Nanobody mutations at a strand edge of a DUF971 protein

A binder at the edge of a β-strand must satisfy exposed backbone hydrogen-bonding groups while accommodating neighboring side chains, both charged and nonpolar. The DUF971 domain-containing protein from an Acidimicrobiia bacterium posed this problem for a 120-residue nanobody. All structures and binding outcomes described here came from computation, and none was measured.

Target sequence: MSTFPQRIEVNEGTRVDITWDDGTETSYPARQLRVACMCAGCREPVGQAALQALLAGDDPITITETALVGGYALRFVFGPDGHGTGVYPLEDLRAMTESTAQ

Starting nanobody: QVQLQESGGGLVQAGGSLRLSCAASGRISSLAATAWFRQTPGKEREFVAAIDLKKDTTLYADSVKGRLTISRGNAKNTVSLQMNVLKPDDTAVYYCAAVEEEGYIYNFYWGQGTQVTVSS

Here is the predicted structure of the unmutated complex.
Amino acid sequence: MSTFPQRIEVNEGTRVDITWDDGTETSYPARQLRVACMCAGCREPVGQAALQALLAGDDPITITETALVGGYALRFVFGPDGHGTGVYPLEDLRAMTESTAQ
Amino acid sequence: QVQLQESGGGLVQAGGSLRLSCAASGRISSLAATAWFRQTPGKEREFVAAIDLKKDTTLYADSVKGRLTISRGNAKNTVSLQMNVLKPDDTAVYYCAAVEEEGYIYNFYWGQGTQVTVSS
């Protein structure tokens, strides 16, 4: 059975909900997505330090913009830091919820 | 309710060409992207090519660059995939997709798939 998305919804900037073509539904809190960013900046020590400072703060992490990348991935802009350089392939999002190992 | 249907698949010898087409049963009023994916038995469906209709740009997987060309159709919002210099590794079921964007919601429409078989 294929596991492609049928519907993606960003709920109030706090989470992303995906309905897959096999009928399963997955939910990704904005904080989880921000932590999972693998862009070039986030892989550098300065980017990781900025992320840890953000996570230590009291402000909720939100999604302020969403864009579809070619039908295969999503890109988000996060608040409060304005980070918007991460790309999230849909198949990687599906695997994130189906695996307990990294 | 929009349905997609692929056509143009078949058996071809290595080095040959095929052209895949995708037809929609109706109009998708807020179309944001069209794409092709493929799947071999036992593997995850992989991205092949897409048209981002909002930025009017095309994207290709590295494995197909220079050999496959995606193009937009006309009246039925069809999309096509020209496949040249085909290799046995290109053997797969090919699926077309269309993505509707309304506000914070993306709705995906998928075809049933068309088999492409490349013999050596």
């Amino acid at each position: 059975m294929s596991t492609f998305p049928q519907r993606i919804e960003v709920n109030e900037g706090t989470r992303v909900d995906i309905t897959w073509d096999d009928g399963t539904e997955t939910s990704y809190p904005a904080r989880q997505l921000r932590v999972a960013c693998m862009c070039a900046g986030c892989r550098e020590p300065v980017g990781q330090a900025a992320l840890q400072a953000l996570l230590a703060g009291d402000d909720p992490i939100t999604i302020t913009e969403t864009a579809l990348v070619g039908g295969y991935a999503l890109r988000f802009v996060f608040g409060p830091d304005g980070h918007g350089t991460g790309v999230y392939p849909l198949e990687d999002l599906r695997a994130m919820t189906e695996s307990t190992a990294q | 309710q929009v349905q997609l249907q692929e056509s143009g698949g078949g058996l071809v010898q290595a080095g040959g060409s095929l052209r895949l087409s995708c037809a929609a049963s109706g109009r998708i009023s807020s179309l944001a992207a069209t794409a092709w994916f493929r799947q071999t038995p036992g593997k995850e469906r992989e991205f092949v090519a897409a048209i981002d209709l909002k930025k009017d740009t095309t994207l290709y997987a590295d494995s197909v660059k220079g050999r496959l060309t995606i193009s937009r159709g006309n009246a039925k919002n069809t999309v096509s995939l020209q496949m040249n210099v085909l290799k046995p590794d290109d053997t797969a079921v090919y699926y077309c997709a269309a993505v509707e964007e309304e506000g914070y919601i993306y709705n995906f429409y998928w075809g049933q798939g068309t088999q492409v078989t490349v013999s050596s």

Residues were numbered sequentially along each chain, without an antibody numbering scheme. In the starting model, CDR3 residues Y104, Y106 and F108 paired backbone to backbone with target V10, I8 and Q6. CDR2 met target V69 and G70, and the framework covered target F4 and Y72. Each variant was made from the baseline, the best design up to that point, and compared with it.

Taken as a pair, Y106R+F108P appeared to disfavor binding strongly, and no reliable complex was modelled. Binder Y106 had rested against target I8, T66 and L68, and F108 against P5, Q6 and I8. Arginine brought charge to a largely nonpolar patch, and proline lacks the backbone NH used in strand pairing, so either could have been responsible.

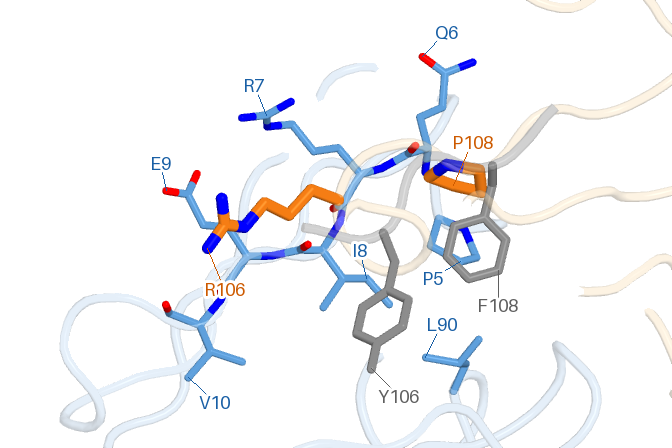
Y106R+F108P laid onto the earlier pose near target P5 to V10 and L90, with old side chains in gray, new ones in orange and target residues in blue. Only one of the repeated predictions is pictured each time, with dashes for its possible hydrogen bonds; a bond that most other predictions lack is treated as absent in the text.

With Y106I+N107R, the binder was expected to bind far less tightly, and its placement was uncertain. The CDR3 mutations removed the ring at 106 and the asparagine that had hydrogen-bonded to target R7. Repulsion between the two arginines may have compounded a loss of packing.

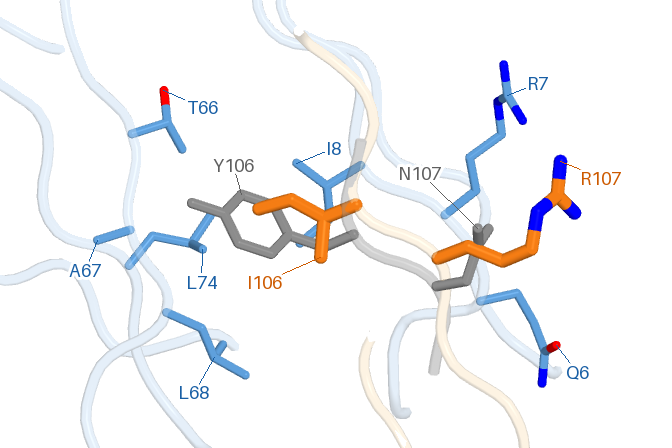
Y106I+N107R with target Q6, R7, I8, T66, A67, L68 and L74.

Benchmarked against the baseline, Y104T+Y106F ranked about equally for predicted binding. Binder F106 kept the packing on target I8, T66 and L68 but lost the hydrogen bond to the T66 backbone, suggesting that the ring mattered more than its hydroxyl. Binder T104 retained its contacts with target V10 and added a hydrogen bond to that backbone, while the bond from N107 to target R7 disappeared.

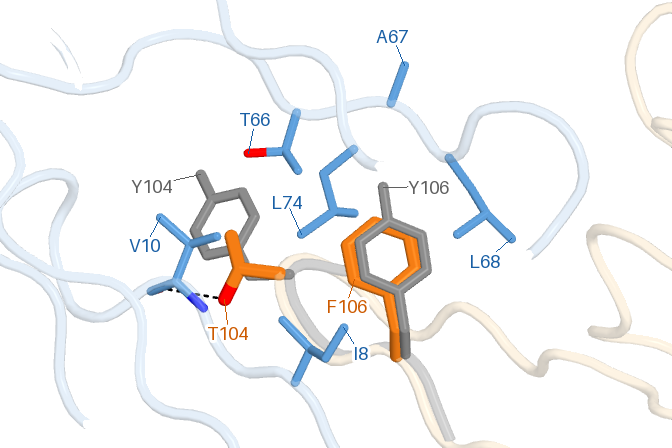
Y104T+Y106F with target I8, V10, T66, A67, L68 and L74.

Taken on its own, Y106Q appeared to disfavor binding strongly and yielded no dependable pose. This variant isolated position 106. Glutamine can form hydrogen bonds, but it probably could not replace a broad aromatic face against target I8 and L68.

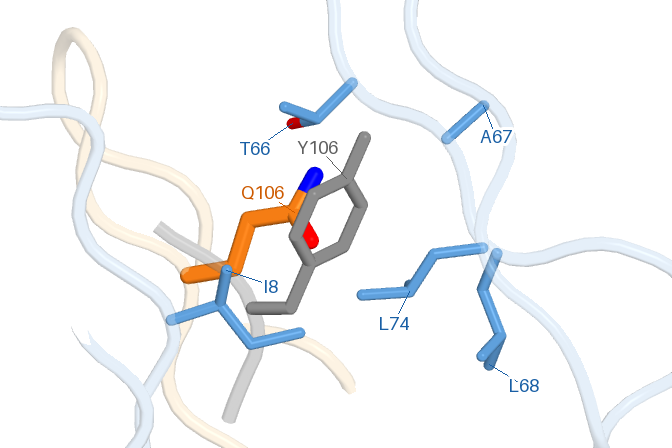
Y106Q with target I8, T66, A67, L68 and L74.

With Y104L+Y106V, binding was expected to be much weaker, and the complex could not be modelled with confidence. Both replacements were nonpolar, but valine was probably too short to span target I8, T66 and L68. The effect of leucine beside target V10 could not be separated.

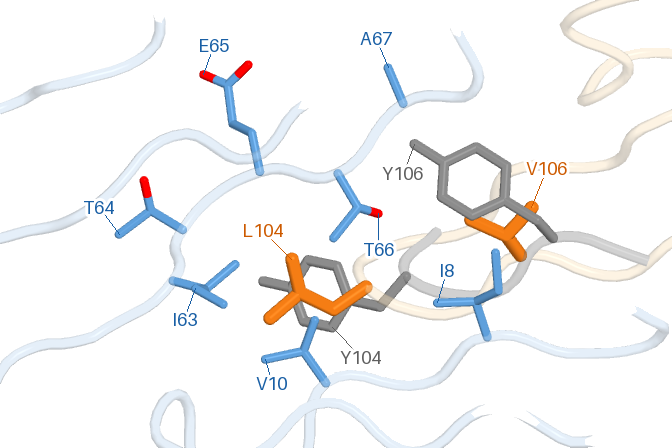
Y104L+Y106V with target I8, V10 and I63 to A67.

Against the baseline, Y106L+F108G ranked far lower for predicted binding, again without a credible pose. Both rings that had contacted target I8 were gone, and glycine may also have loosened the paired CDR3 strand.

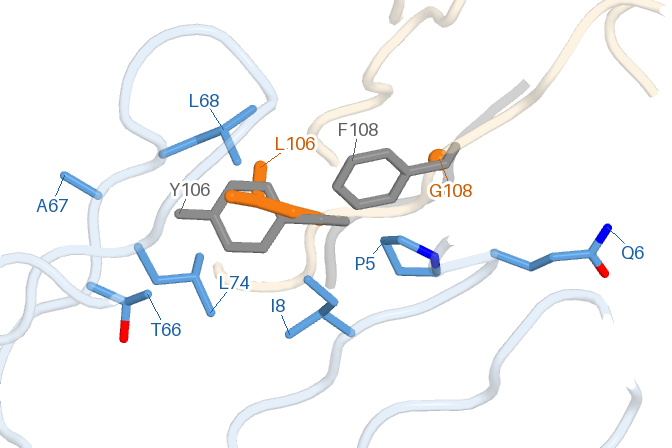
Y106L+F108G laid onto the earlier pose near target P5, Q6, I8, T66, A67, L68 and L74.

By itself, Y104S appeared to be binding-neutral in the prediction. Like threonine, serine preserved the pairing and packing with target V10 and added a hydrogen bond to its backbone, while binder N107 lost its bond to target R7. Position 104 thus seemed not to need a ring.

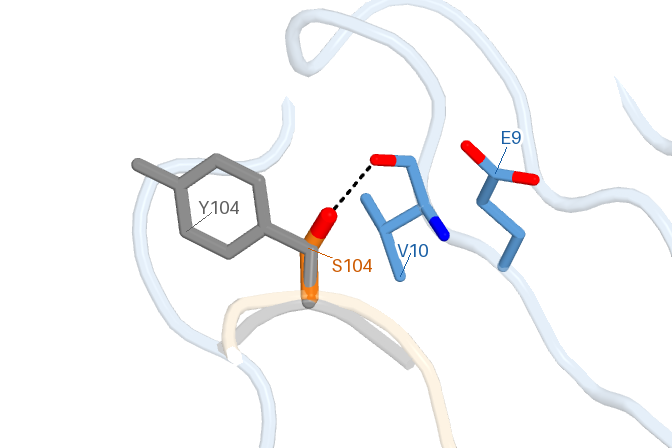
Y104S with target E9 and V10.

With L59F, the binder was expected to bind about as tightly. The larger CDR2 side chain extended its contact from target V69 to G70 and Y72. Elsewhere, binder Q39 gained a hydrogen bond to target S2, and binder Y106 lost its bond to the target T66 backbone. The wider contact brought no net benefit.

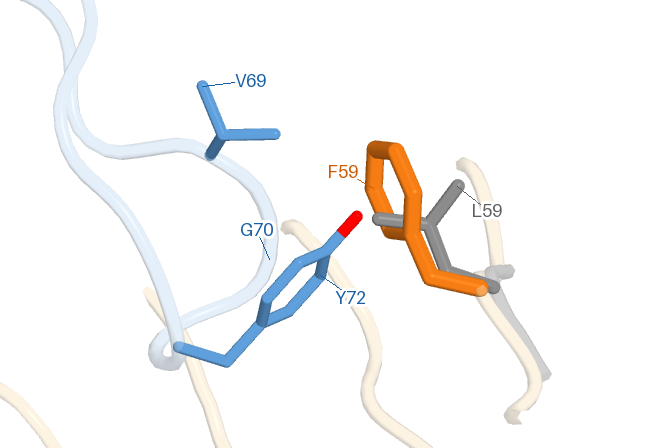
L59F with target V69, G70 and Y72.

Benchmarked against the baseline, L59I+Y106I ranked lower for predicted binding. Binder I106 kept its backbone pairing with target I8 but none of the tyrosine's packing, and I59 shifted from target V69 to G70. Binder F37 and A50 lost contact with target Y72 and G70, respectively. A new salt bridge from binder R45 to target D21 apparently did not make up for these losses.

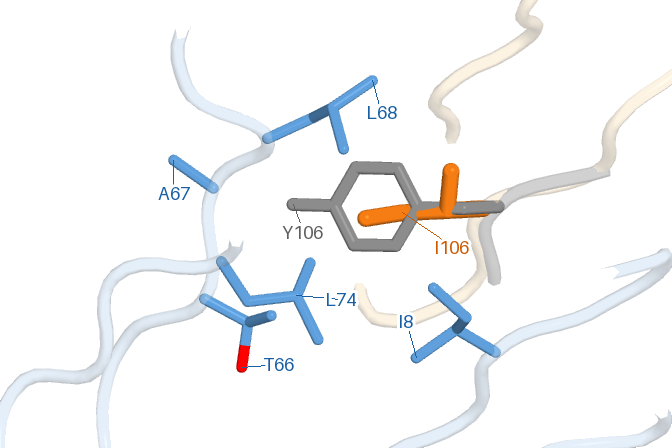
Y106I, from the L59I+Y106I variant, with target I8, T66, A67, L68 and L74.

Taken together, L59R+I105V appeared to disfavor binding. Binder R59 exchanged packing on target V69 for a hydrogen bond to Y72, and binder W110 lost its bond to the target P5 backbone. V105 still lay against target R7 and E9, making the arginine the likelier cause, although neither mutation was tested alone.

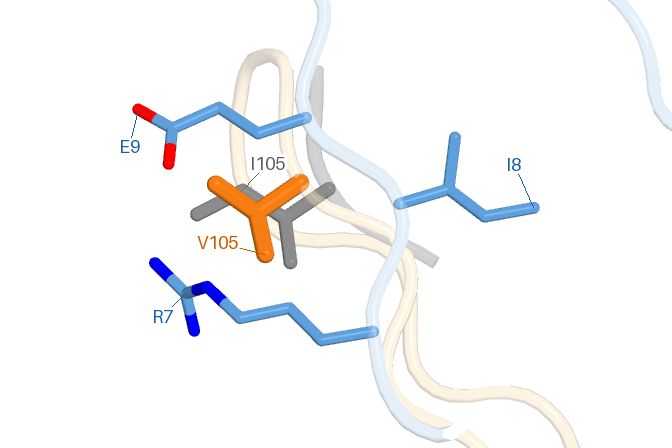
I105V, from the L59R+I105V variant, with target R7, I8 and E9.

With I105K, the binder was expected to bind less tightly. Isoleucine had lain across target R7 and E9, whereas lysine touched only E9 and formed no salt bridge. Its positive charge may have been unfavorable so close to target R7.

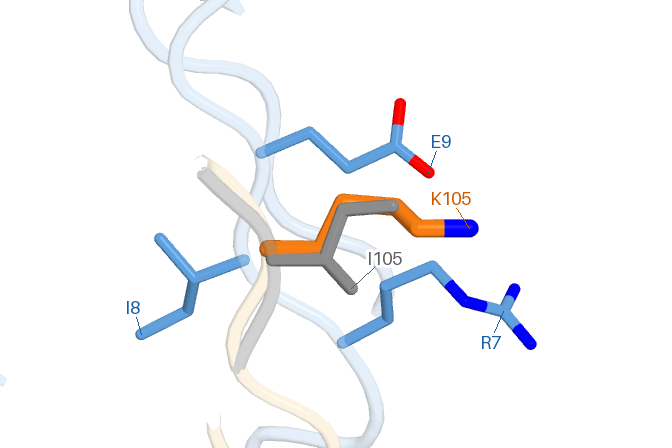
I105K with target R7, I8 and E9.

Compared with the baseline, N107D+F108Y ranked higher for predicted binding. Aspartate turned the hydrogen bond with target R7 into a salt bridge. Tyrosine kept the packing on target P5, Q6 and I8 and the pairing with Q6, and also reached G71, hydrogen-bonding to its backbone. Both changes added polar complementarity without sacrificing packing, but their shares of the gain were unresolved. This variant became the baseline.

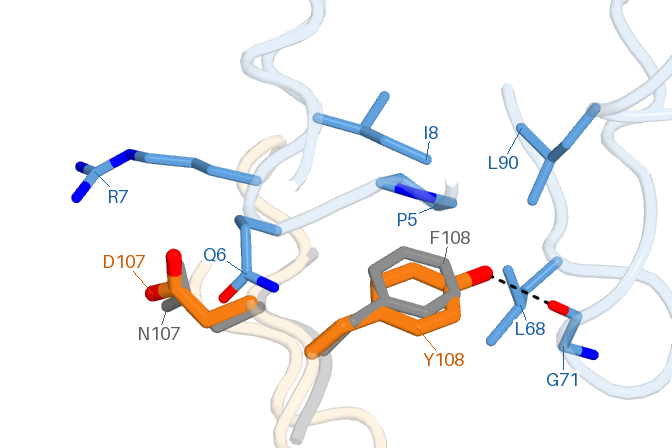
N107D+F108Y with target P5, Q6, R7, I8, L68, G71 and L90.

Taken on its own, D52F appeared to disfavor binding strongly, leaving no trustworthy model of the complex. Binder D52, in CDR2, had only grazed target L68, so its contacts did not explain the result. The bulky ring may have crowded the interface or disturbed CDR2.

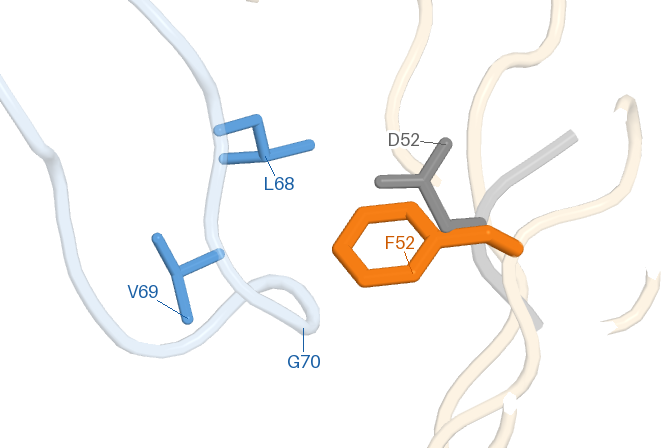
D52F with target L68, V69 and G70.

With I105T, binding was expected to be about as tight. Threonine kept contact with target R7 but not E9, and binder Y106 gained contact with target L74. A smaller, uncharged polar residue therefore seemed acceptable here.

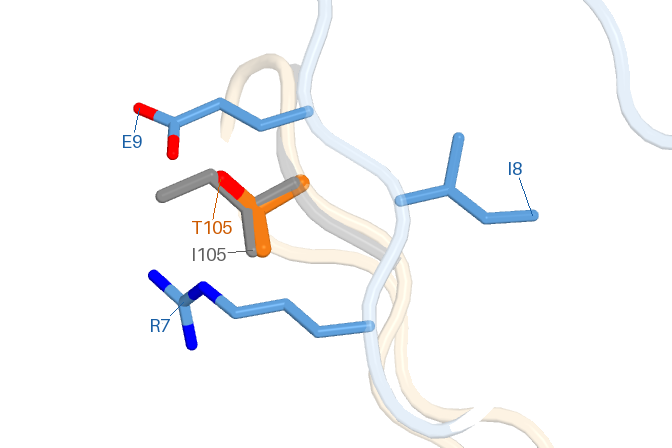
I105T with target R7, I8 and E9.

Against the baseline, D107S+Y108L ranked far lower for predicted binding and could not be placed reliably. Serine lacked the charge to pair with target R7, and leucine lacked both the ring that had covered target P5, Q6 and I8 and the hydroxyl to reach G71. Since the starting design had been modelled without the salt bridge, loss of the ring was a plausible main cause.

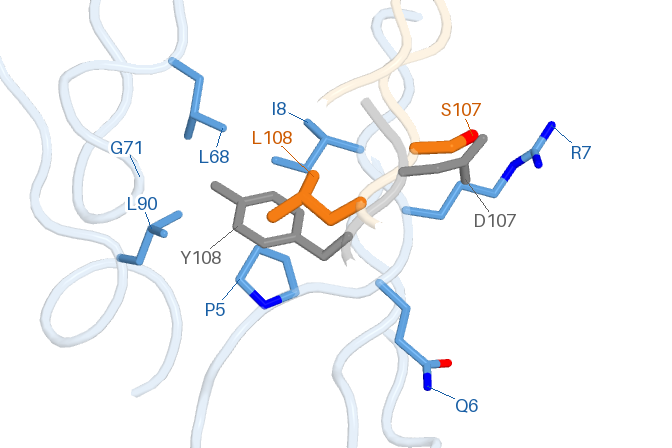
D107S+Y108L with target P5, Q6, R7, I8, L68, G71 and L90.

By itself, A33T appeared to favor binding. In CDR1, alanine had made only marginal contact with target L68, while threonine lightly touched L68, G70 and G71. Binder F47 also gained packing on target G70. The slightly larger side chain may have improved the fit around this loop, though such light contacts explained the gain only in part. A33T was carried into the baseline.

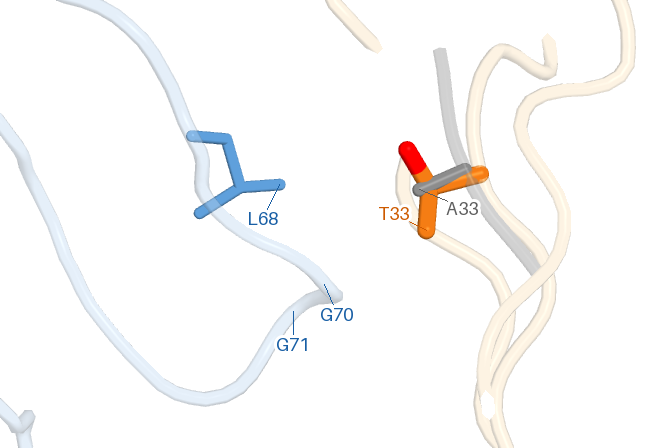
A33T with target L68, G70 and G71.

With I105M, the binder was expected to bind about as tightly. Like lysine, methionine contacted target E9 and not R7. This suggested that the earlier lysine penalty arose from charge rather than from the missing contact.

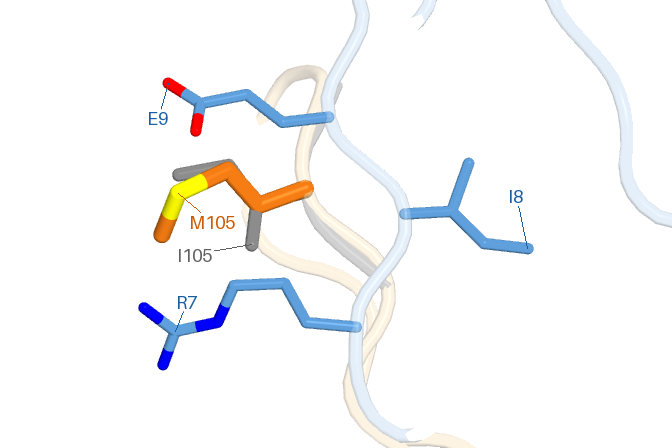
I105M with target R7, I8 and E9.

Benchmarked against the baseline, V99A ranked far lower for predicted binding. Binder V99, in CDR3, had packed against target L68, which alanine scarcely reached. Removing two methyl groups probably left a gap in the nonpolar center of the interface.

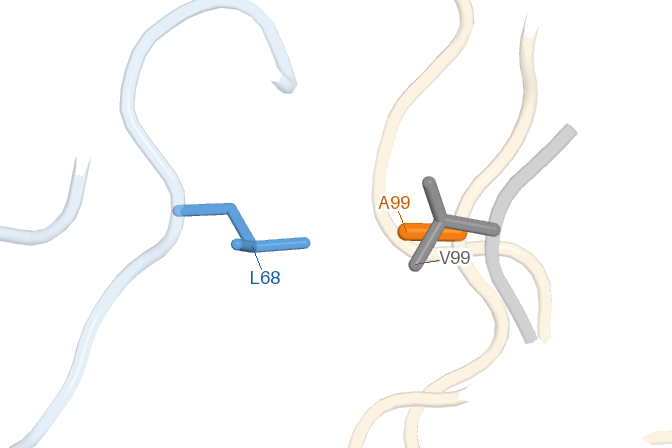
V99A with target L68.

The best design overall was A33T+N107D+F108Y. It was predicted to bind better than the starting nanobody, and its interface was modelled with moderate confidence.

Final nanobody: QVQLQESGGGLVQAGGSLRLSCAASGRISSLATTAWFRQTPGKEREFVAAIDLKKDTTLYADSVKGRLTISRGNAKNTVSLQMNVLKPDDTAVYYCAAVEEEGYIYDYYWGQGTQVTVSS

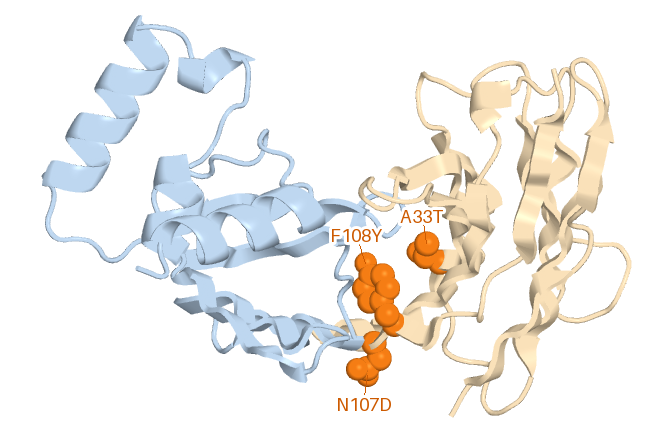
The final complex, with the target in pale blue, the binder in pale orange and side chains that differ from the start as orange spheres.

Overall, the predictions favored a CDR3 strand paired with target Q6, I8 and V10 and supported by close nonpolar packing. Binder position 106 called for an aromatic ring against target I8, T66 and L68, and position 99 for valine rather than alanine against L68. Aspartate at 107, facing target R7, was favored jointly with tyrosine at 108, reaching G71. Threonine was preferred to alanine at 33, and leucine or phenylalanine suited 59, beside target V69. Position 104 accepted small hydroxyl-bearing residues, and 105 accepted isoleucine, threonine or methionine. Framework F37, F47 and W110 covered target F4 and Y72 but were not varied. The predictions argued against lysine at 105, phenylalanine at 52 and a nonaromatic residue at 106. On the evidence of paired mutations only, they also disfavored losing the ring at 108 and placing arginine at 59 or 107.